# Changing an antibody Fv against a bacterial HMA domain-containing protein

Target sequence: MKKMLYSIAYFVSVLVVMSCGKEVKTEKAIVKIPTSICGECANTIKTAVMKLDGIKNVDVNTDTKLAMIEFIPASVKVSEIEDAIVMSGYGANDKAANKEAFEKLPDCCRKEEK

Starting Fv: VH: QVQLQESGPGLVAPSQSLSITCTVSGFSLTSYLVNWVRQPPGKGLEWLGMIFPDDLIFYNSALKSRLSISKDNSKSQVFLKMNSLHTDDTARYYCARETGTLMDYWGQGTTLTVSS VL: DIVLTQSPASLSASVGETVTITCRASGNLKDLVAWYQQKQGKSPQLLVYYADNLADGVPSRFSGSGSGTQYSLKINSLQPEDFGSYYCQHISATSATFGGGTKLEIK

The predicted pose of the binder on its target:
């Protein structure tokens, strides 16, 4: 009987931890990155955004040139996500790329689309 | 309060050129991109192109050879030019601001009729 | 390029009915879909974004749904002010593609 009581107490503790984990709210942001043309661009952007605390997922689509970012709004703001992208050399929504960072990008990432 | 207003010539002859002006207020063209969209009478919406705050421009690929978009940030104006007009270019022409990725502010549109 | 096909092209319904309009795409849209309402003689207005989010001020009788290549706009308990045309749009950073539209008419 001690073995069964111990197991029930263990399950209660695990359930409480799992319930607390479900209360963390995430949001999705969609960011325009019109110069994200190739896979190397996508990897650079993903790496830069993933350095921020509170980022759950980053998906950069080079066909639509959009990034979808899942994040914890209590930990990080969309403006900080945009700034990370800008400082990696890419325009983000209404923010222009950092010029110095842009000039260090590979040729495929520095082309003007027309 | 955000507003966009289109103005244009109303009636033009075939083979001529169109110039439509979108005048904006309540926001800066250095902060928001603007789209051009048209609608032929009784038909659906057709996207023409967009201009970004940093002057990047993208066009509908089917119309690209005839379109030119530009802006003057100091006058709060966006310009649409279209060359070699056909009667099929008869439409209501709209400008629309995006917030994020969404066209959430539209002008009232201006009608262009291409006719002899 | 992505092609959007709306159906039906035209729909007649009565006040109080529930209607559903569909948007089918030639490729996976990954929920990057907006819906617009255009009342006759007026400019388009945003209703739904990212497949299922209502724009500010849009009545809760409107809802968006779908995934992948098929998306829907549902209007519950149709009101007189809901008659007009409806357009889906694929959201992209460097282009915008509209569906052909659905005209919703009073029966």
């Amino acid at each position: 009987m001690k073995k069964m009581l111990y197991s029930i107490a263990y399950f209660v503790s695990v359930l409480v931890v799992m319930s607390c984990g479900k209360e963390v709210k995430t949001e999705k942001a969609i960011v325009k990155i019109p110069t994200s043309i190739c896979g190397e661009c996508a990897n650079t952007i993903k790496t830069a955004v993933m350095k921020l605390d509170g980022i759950k997922n980053v998906d950069v689509n080079t066909d639509t040139k959009l990034a979808m970012i899942e994040f914890i709004p209590a930990s990080v703001k969309v403006s900080e996500i945009e700034d990370a992208i800008v400082m990696s050399g890419y325009g983000a929504n209404d923010k222009a790329a950092n010029k110095e960072a842009f000039e260090k990008l590979p040729d495929c990432c520095r082309k003007e689309e027309k | 309060q955000v507003q966009l207003q289109e103005s244009g010539p109303g009636l033009v002859a075939p083979s001529q050129s169109l110039s439509i002006t979108c005048t904006v207020s309540g926001f800066s063209l250095t902060s928001y991109l603007v789209n051009w969209v048209r609608q032929p009478p009784g038909k659906g919406l057709e996207w023409l192109g967009m201009i970004f705050p940093d002057d990047l421009i993208f066009y509908n690929s089917a119309l690209k050879s005839r379109l030119s978009i530009s802006k003057d940030n100091s006058k709060s104006q966006v310009f649409l030019k279209m060359n070699s007009l056909h009667t099929d270019d008869t439409a209501r022409y709209y400008c629309a601001r995006e917030t994020g990725t969404l066209m959430d502010y539209w002008g009232q549109g201006t009608t262009l009729t291409v006719s002899s | 390029d992505i092609v959007l096909t709306q159906s039906p092209a035209s729909l007649s319904a009565s006040v109080g009915e529930t209607v559903t309009i569909t948007c089918r795409a030639s490729g996976n849209l990954k929920d990057l879909v907006a819906w617009y309402q255009q009342k006759q003689g007026k400019s388009p207005q945003l209703l739904v974004y990212y497949a299922d989010n209502l724009a500010d001020g849009v009545p809760s009788r409107f809802s968006g749904s779908g995934s992948g290549t098929q998306y829907s706009l549902k209007i519950n308990s149709l009101q007189p002010e809901d008659f007009g045309s409806y357009y889906c749009q694929h959201i992209s950073a460097t282009s915008a593609t509209f569906g052909g539209g659905t005209k919703l008419e009073i029966k």

The site on this HMA domain-containing protein spanned strands and loops. The strands offered hydrophobic Ile30, Leu66 and Met68 among Lys28, Lys32 and Lys65, while the loops supplied Pro34, Thr64 and the stretch from Asn93 to Ala96.

All structures and binding outcomes here were predicted by computation, not measured. Numbering is sequential along each chain; antibody residues are marked VH or VL, and unmarked residues belong to the target.

## VH Leu33Tyr + VL Leu32Arg

After VH Leu33Tyr + VL Leu32Arg, predicted affinity was lower than for the starting design, which remained the baseline. VH Leu33 had rested against Lys32, and VL Leu32 against Ile30 and Leu66. The variant could not be placed reliably; extra bulk, or a charge beside that hydrophobic pair, may have interfered.

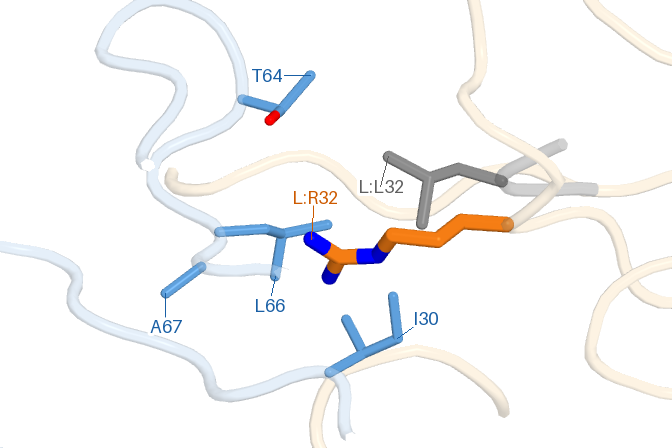
VL Leu32Arg overlaid on the earlier pose near Ile30 and Leu66, with the old side chain gray, the new orange and target residues blue. Dashes in these pictures mark polar contacts in a single prediction; a bond that most other predictions lack is treated as absent in the text.

## VH Leu29Arg + VL Leu32Val

All told, the VH Leu29Arg + VL Leu32Val design was predicted to bind more strongly, and became the baseline. The smaller VL Val32 still reached Ile30 and Leu66, while neither residue at VH 29 made steady contact. Elsewhere, VH Asp54 gained packing against Ala96 and VH Glu98 against Lys32, although some hydrogen bonds disappeared. Neither change could be credited alone.

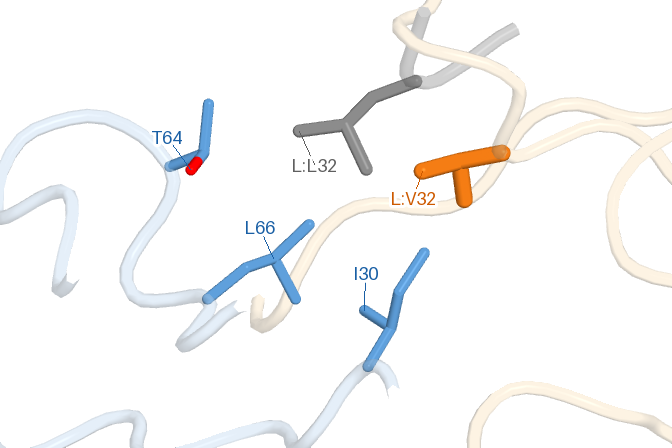
VL Leu32Val beside Ile30, Thr64 and Leu66.

## VH Arg29Lys + VL Ala93Leu

The VH Arg29Lys + VL Ala93Leu design showed far poorer predicted binding, with no dependable pose. VH Arg29 had lacked steady contact, but VL Ala93 had nestled among Lys32, Pro34 and Lys65, its backbone hydrogen-bonded to that of Thr64. Leucine was probably too large there.

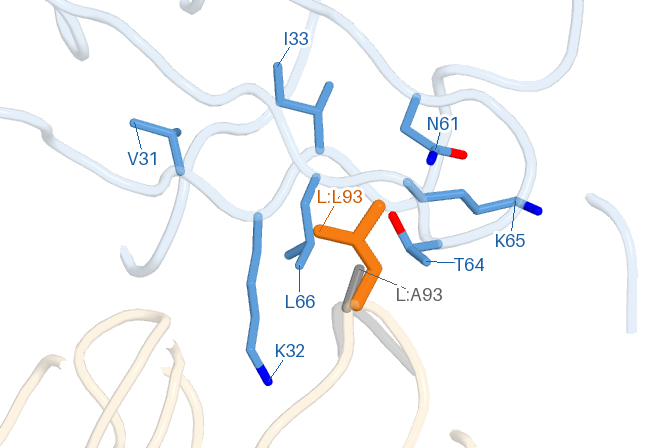
VL Ala93Leu overlaid on the earlier pose near Lys32, Thr64 and Lys65.

## VL Asp31Ser + VL Val32Glu

VL Asp31Ser + VL Val32Glu led to a large loss of predicted affinity and an uncertain placement. VL Asp31 had only grazed Lys28, whereas VL Val32 had lain against Ile30 and Leu66. Burying a carboxylate against those hydrocarbon side chains was plausibly the greater cost.

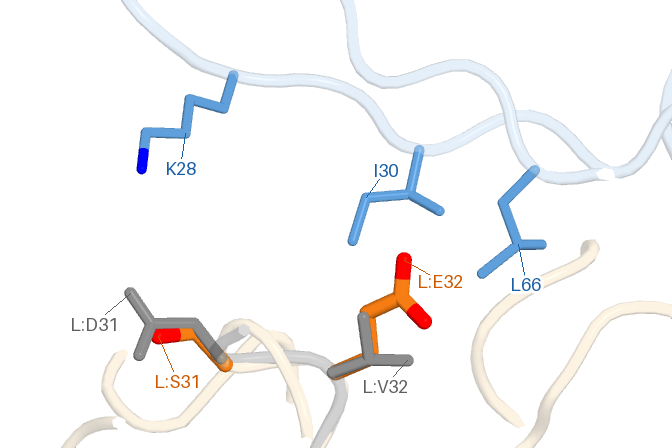
VL Asp31Ser + VL Val32Glu overlaid on the earlier pose near Lys28, Ile30 and Leu66.

## VH Arg29Leu + VH Asp54Glu

For predicted binding, VH Arg29Leu + VH Asp54Glu was detrimental. VH 29 still made no steady contact, and the longer VH Glu54 met Ala96 as aspartate had. Nearby VH Leu56 lost its packing against Pro34, suggesting a disturbance of CDR-H2.

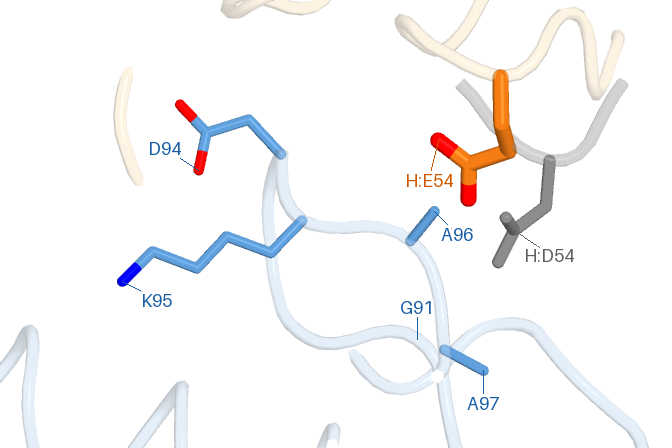
VH Asp54Glu beside Asp94, Lys95 and Ala96.

## VH Phe52Gly + VH Phe58Ile

VH Phe52Gly + VH Phe58Ile was a large loss for modeled binding. Both rings had leaned on Pro34, and VH Phe52 also on Lys32. No reliable pose emerged, but aromatic faces pair well with proline, so removing both probably cost important packing.

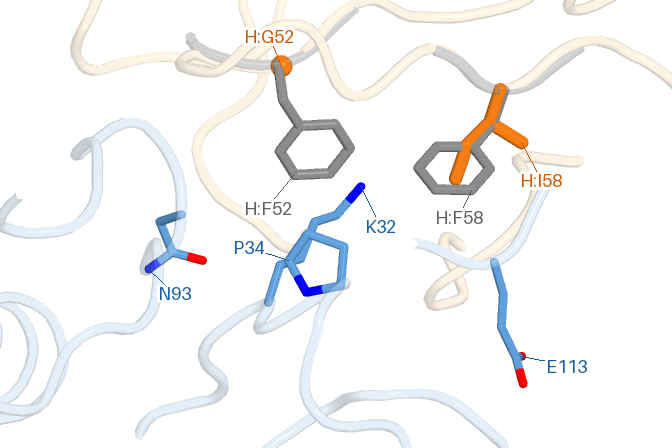
VH Phe52Gly + VH Phe58Ile overlaid on the earlier pose near Lys32 and Pro34.

## VH Arg29Gln + VH Asp54Glu

After VH Arg29Gln + VH Asp54Glu, computed affinity was lower. Of the replaced residues, only VH Asp54 had made steady contact, with Ala96, and the new pose was too uncertain to explain the decline. Both designs containing VH Glu54 also removed VH Arg29, so their effects could not be separated.

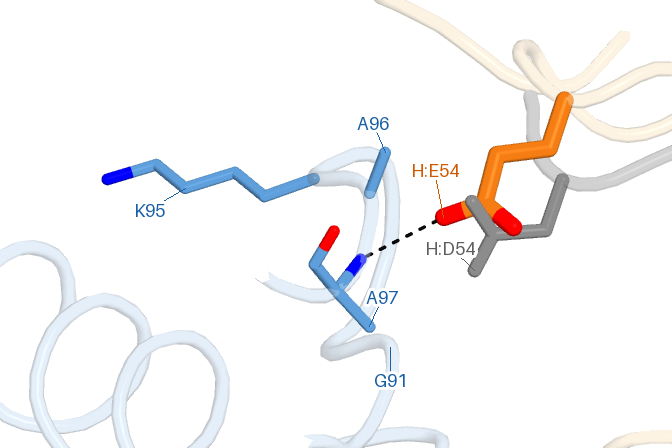
VH Asp54Glu beside Gly91, Lys95 and Ala96.

## VH Phe52Tyr + VH Gly100Ser

The VH Phe52Tyr + VH Gly100Ser design was expected to bind more strongly, and became the baseline. VH Tyr52 kept a ring against Pro34 and hydrogen-bonded to Lys32. VH Ser100 hydrogen-bonded to Asn93, which glycine had only brushed. Either new bond may have helped offset the lost contact between VH Asp54 and Ala96.

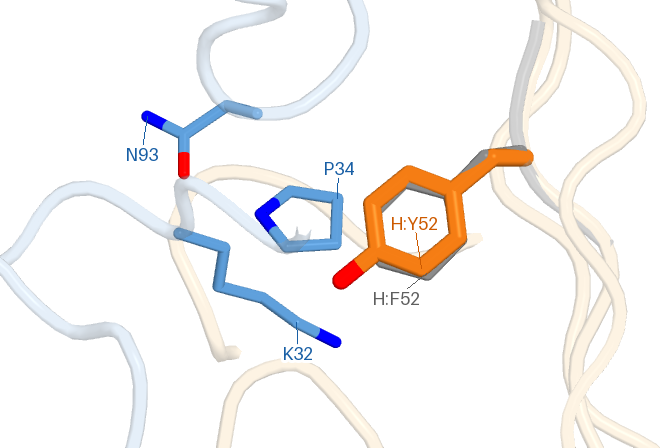
VH Phe52Tyr beside Lys32, Pro34 and Asn93.

## VH Leu33Pro + VH Ser100Tyr

The VH Leu33Pro + VH Ser100Tyr design showed much poorer predicted binding. Proline gave up leucine's contact with Lys32, while VH Tyr100 traded the Asn93 hydrogen bond for packing against Val78 and Asn93. The added surface apparently could not compensate.

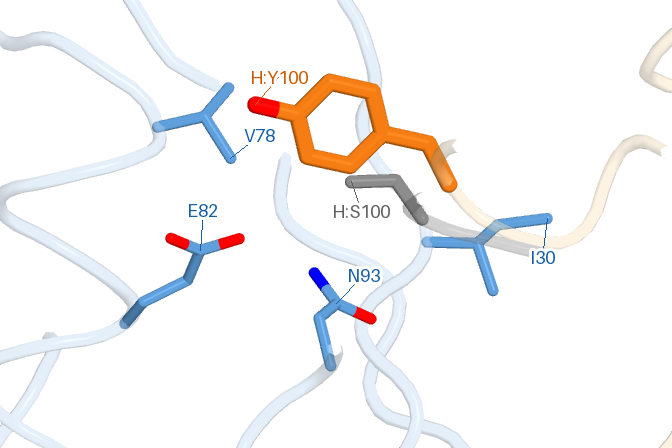
VH Ser100Tyr beside Ile30, Val78 and Asn93.

## VH Glu98Arg + VL Ala93Pro

VH Glu98Arg + VL Ala93Pro brought a steep loss of predicted affinity, without a trustworthy pose. VH Glu98 had formed a salt bridge with Lys32, which arginine would likely repel. Proline also removed the amide hydrogen at VL 93, whose backbone had bonded to Thr64. Either change might have sufficed.

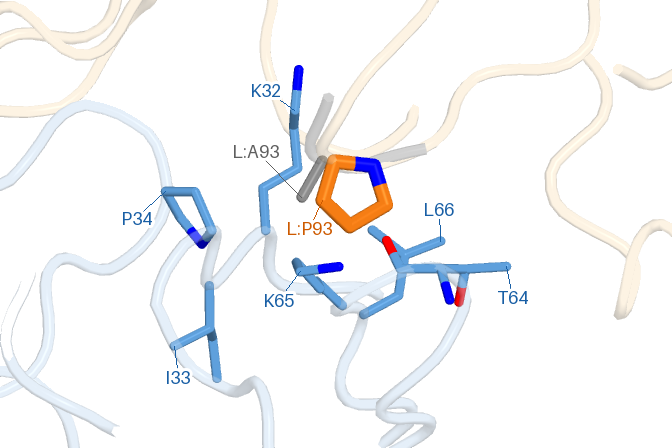
VL Ala93Pro overlaid on the earlier pose near Lys32, Pro34 and Thr64.

## VH Thr99Arg + VL Ser92Ile

For modeled binding, VH Thr99Arg + VL Ser92Ile was beneficial, and both changes entered the baseline. VH 99 made no steady contact before or after, and VL Ile92 met Thr64 as serine had. The benefit may have been partly indirect: VH Leu33 now reached Asp94, and VH Ser100 hydrogen-bonded to the Ile30 backbone.

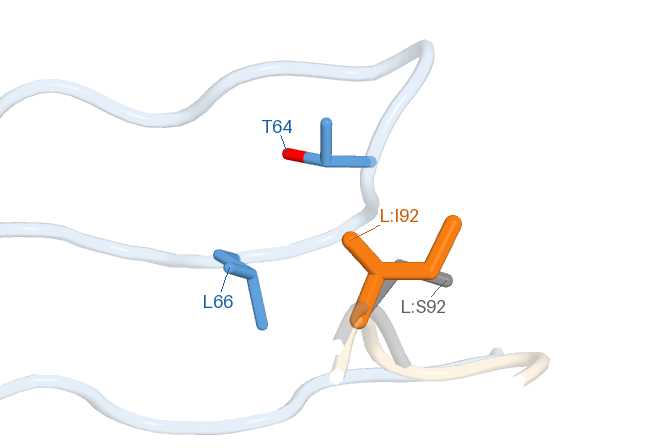
VL Ser92Ile beside Thr64 and Leu66.

## VH Ser100Gly + VL Asn53Lys

VH Ser100Gly + VL Asn53Lys was a gain for predicted binding and was carried forward. Glycine surrendered the bond to Ile30, and neither residue at VL 53 made steady contact. However, VL Asp31 gained a salt bridge with Lys28, VL Tyr50 packed against that lysine, and VH Thr101 met Ile30. The neighboring loops may have settled more favorably against the strand.

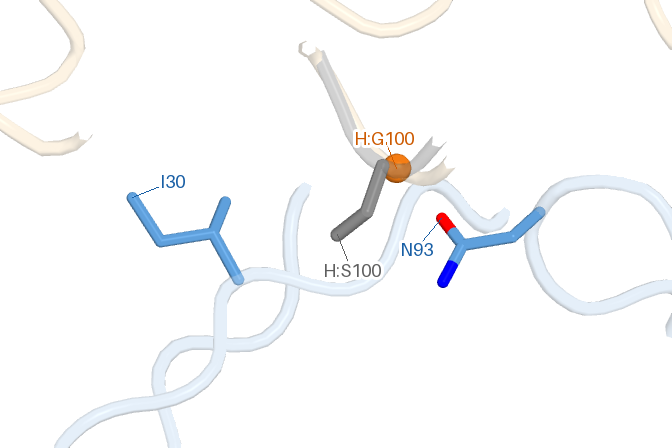
VH Ser100Gly beside Ile30 and Asn93.

## VH Leu33Val + VL Lys30Pro

After VH Leu33Val + VL Lys30Pro, predicted affinity was far lower. The shorter VH Val33 lost Lys32 and scarcely reached Asp94. VL Pro30 preserved contact with Met68, and VL Thr94 gained Lys65, but VH Thr101 lost Ile30, and VL Tyr50 lost both its Ala29 packing and its Ile30 backbone bond. The fit seemingly loosened across both chains.

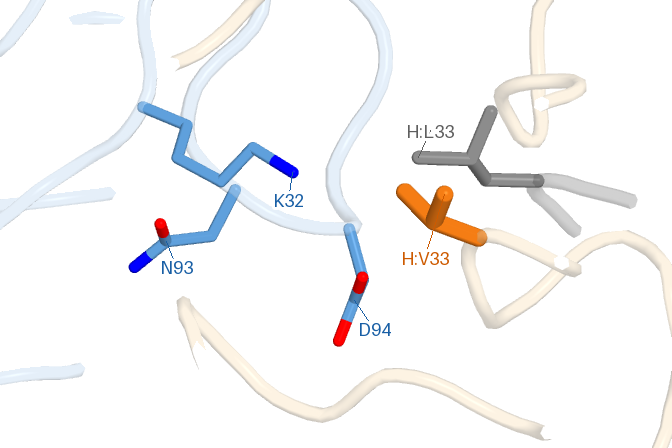
VH Leu33Val beside Lys32, Asn93 and Asp94.

## VL Asp31Thr + VL Ala93Pro

Overall, the VL Asp31Thr + VL Ala93Pro design was predicted to bind much more weakly. Threonine reduced the Lys28 salt bridge to a hydrogen bond. Proline packed more widely, adding Ile33 and Leu66, but lost the Thr64 backbone bond, while VH Phe58 left Pro34. Extra packing was apparently a poor substitute.

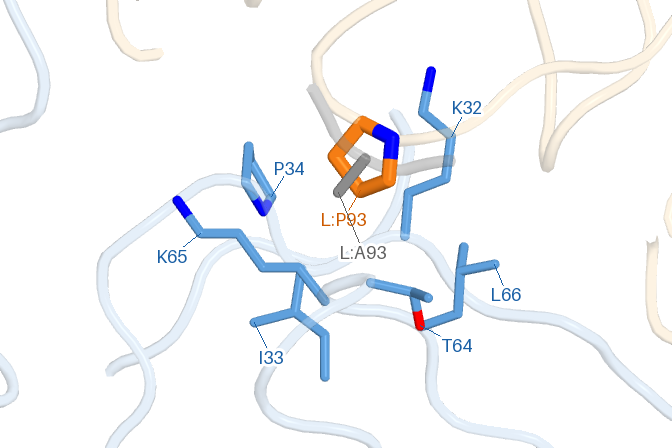
VL Ala93Pro beside Ile33, Thr64 and Leu66.

## VH Tyr52Arg + VH Thr101Val

The VH Tyr52Arg + VH Thr101Val design showed far poorer computed binding. Valine retained threonine's contacts with Ile30 and Lys32. Arginine kept Pro34 but abandoned Lys32 for a hydrogen bond to the Asn93 backbone. The pose shifted, perhaps through charge repulsion, separating VH Leu33 from Lys32, VH Leu56 from Pro34 and VL Tyr50 from Lys28.

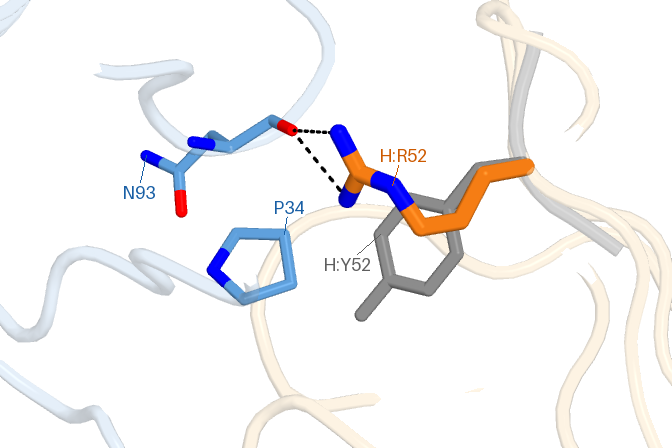
VH Tyr52Arg near Pro34 and Asn93, with the old binder overlaid on the new pose.

## VH Ser31Asn + VL Tyr50Arg

VH Ser31Asn + VL Tyr50Arg led to a loss of predicted affinity. Asparagine lost serine's hydrogen bond to the Asp94 backbone. VL Arg50 bonded to the backbone of Lys28 instead of Ile30 and no longer touched Ala29. The salt bridge from VL Asp31 to Lys28 also vanished, possibly because arginine competed for the carboxylate.

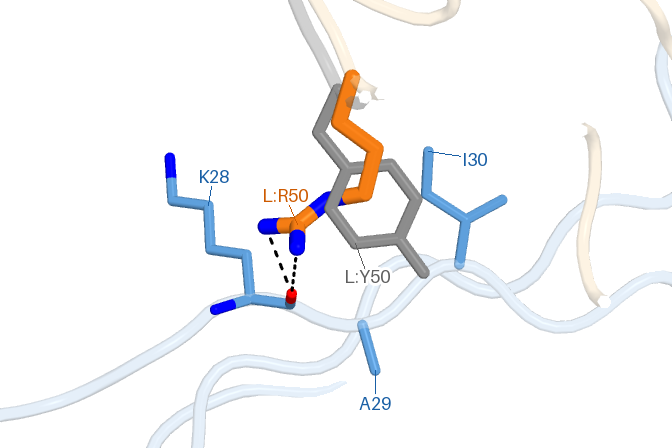
VL Tyr50Arg beside Lys28, Ala29 and Ile30.

## The final design and the target's preferences

The best design combined VH Leu29Arg + VH Phe52Tyr + VH Thr99Arg with VL Leu32Val + VL Asn53Lys + VL Ser92Ile, VH 100 having returned to glycine. It was predicted to bind far better than the start. In its confidently modeled interface, VH Arg29 now formed a salt bridge with Asp94 and a hydrogen bond to its backbone.

Final Fv: VH: QVQLQESGPGLVAPSQSLSITCTVSGFSRTSYLVNWVRQPPGKGLEWLGMIYPDDLIFYNSALKSRLSISKDNSKSQVFLKMNSLHTDDTARYYCARERGTLMDYWGQGTTLTVSS VL: DIVLTQSPASLSASVGETVTITCRASGNLKDVVAWYQQKQGKSPQLLVYYADKLADGVPSRFSGSGSGTQYSLKINSLQPEDFGSYYCQHIIATSATFGGGTKLEIK

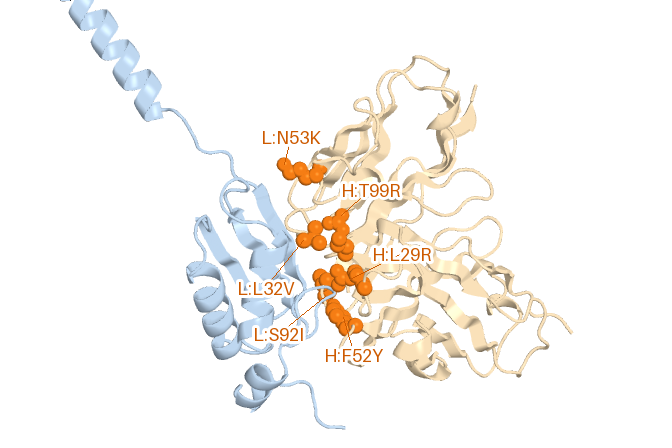
The final complex, with the target pale blue, the binder pale orange and side chains differing from the start as orange spheres.

Because changes came in pairs, individual preferences remained inferences. The predictions favored acidic partners for the target's lysines: VH Glu98 for Lys32 and VL Asp31 for Lys28. They favored leucine at VH 33 against Lys32, and VH Tyr52, VH Leu56 and VH Phe58 around Pro34. The Ile30 region suited a compact hydrophobic residue at VL 32, supported by VL Tyr50 and VH Thr101. Small residues, VL Ala93 and VH Ser31, preserved bonds to the backbones of Thr64 and Asp94.

The predictions disfavored designs with arginine facing Lys32 or Lys28, charge at VL 32, leucine or proline at VL 93, replacements for VH Leu33, or loss of the rings around Pro34.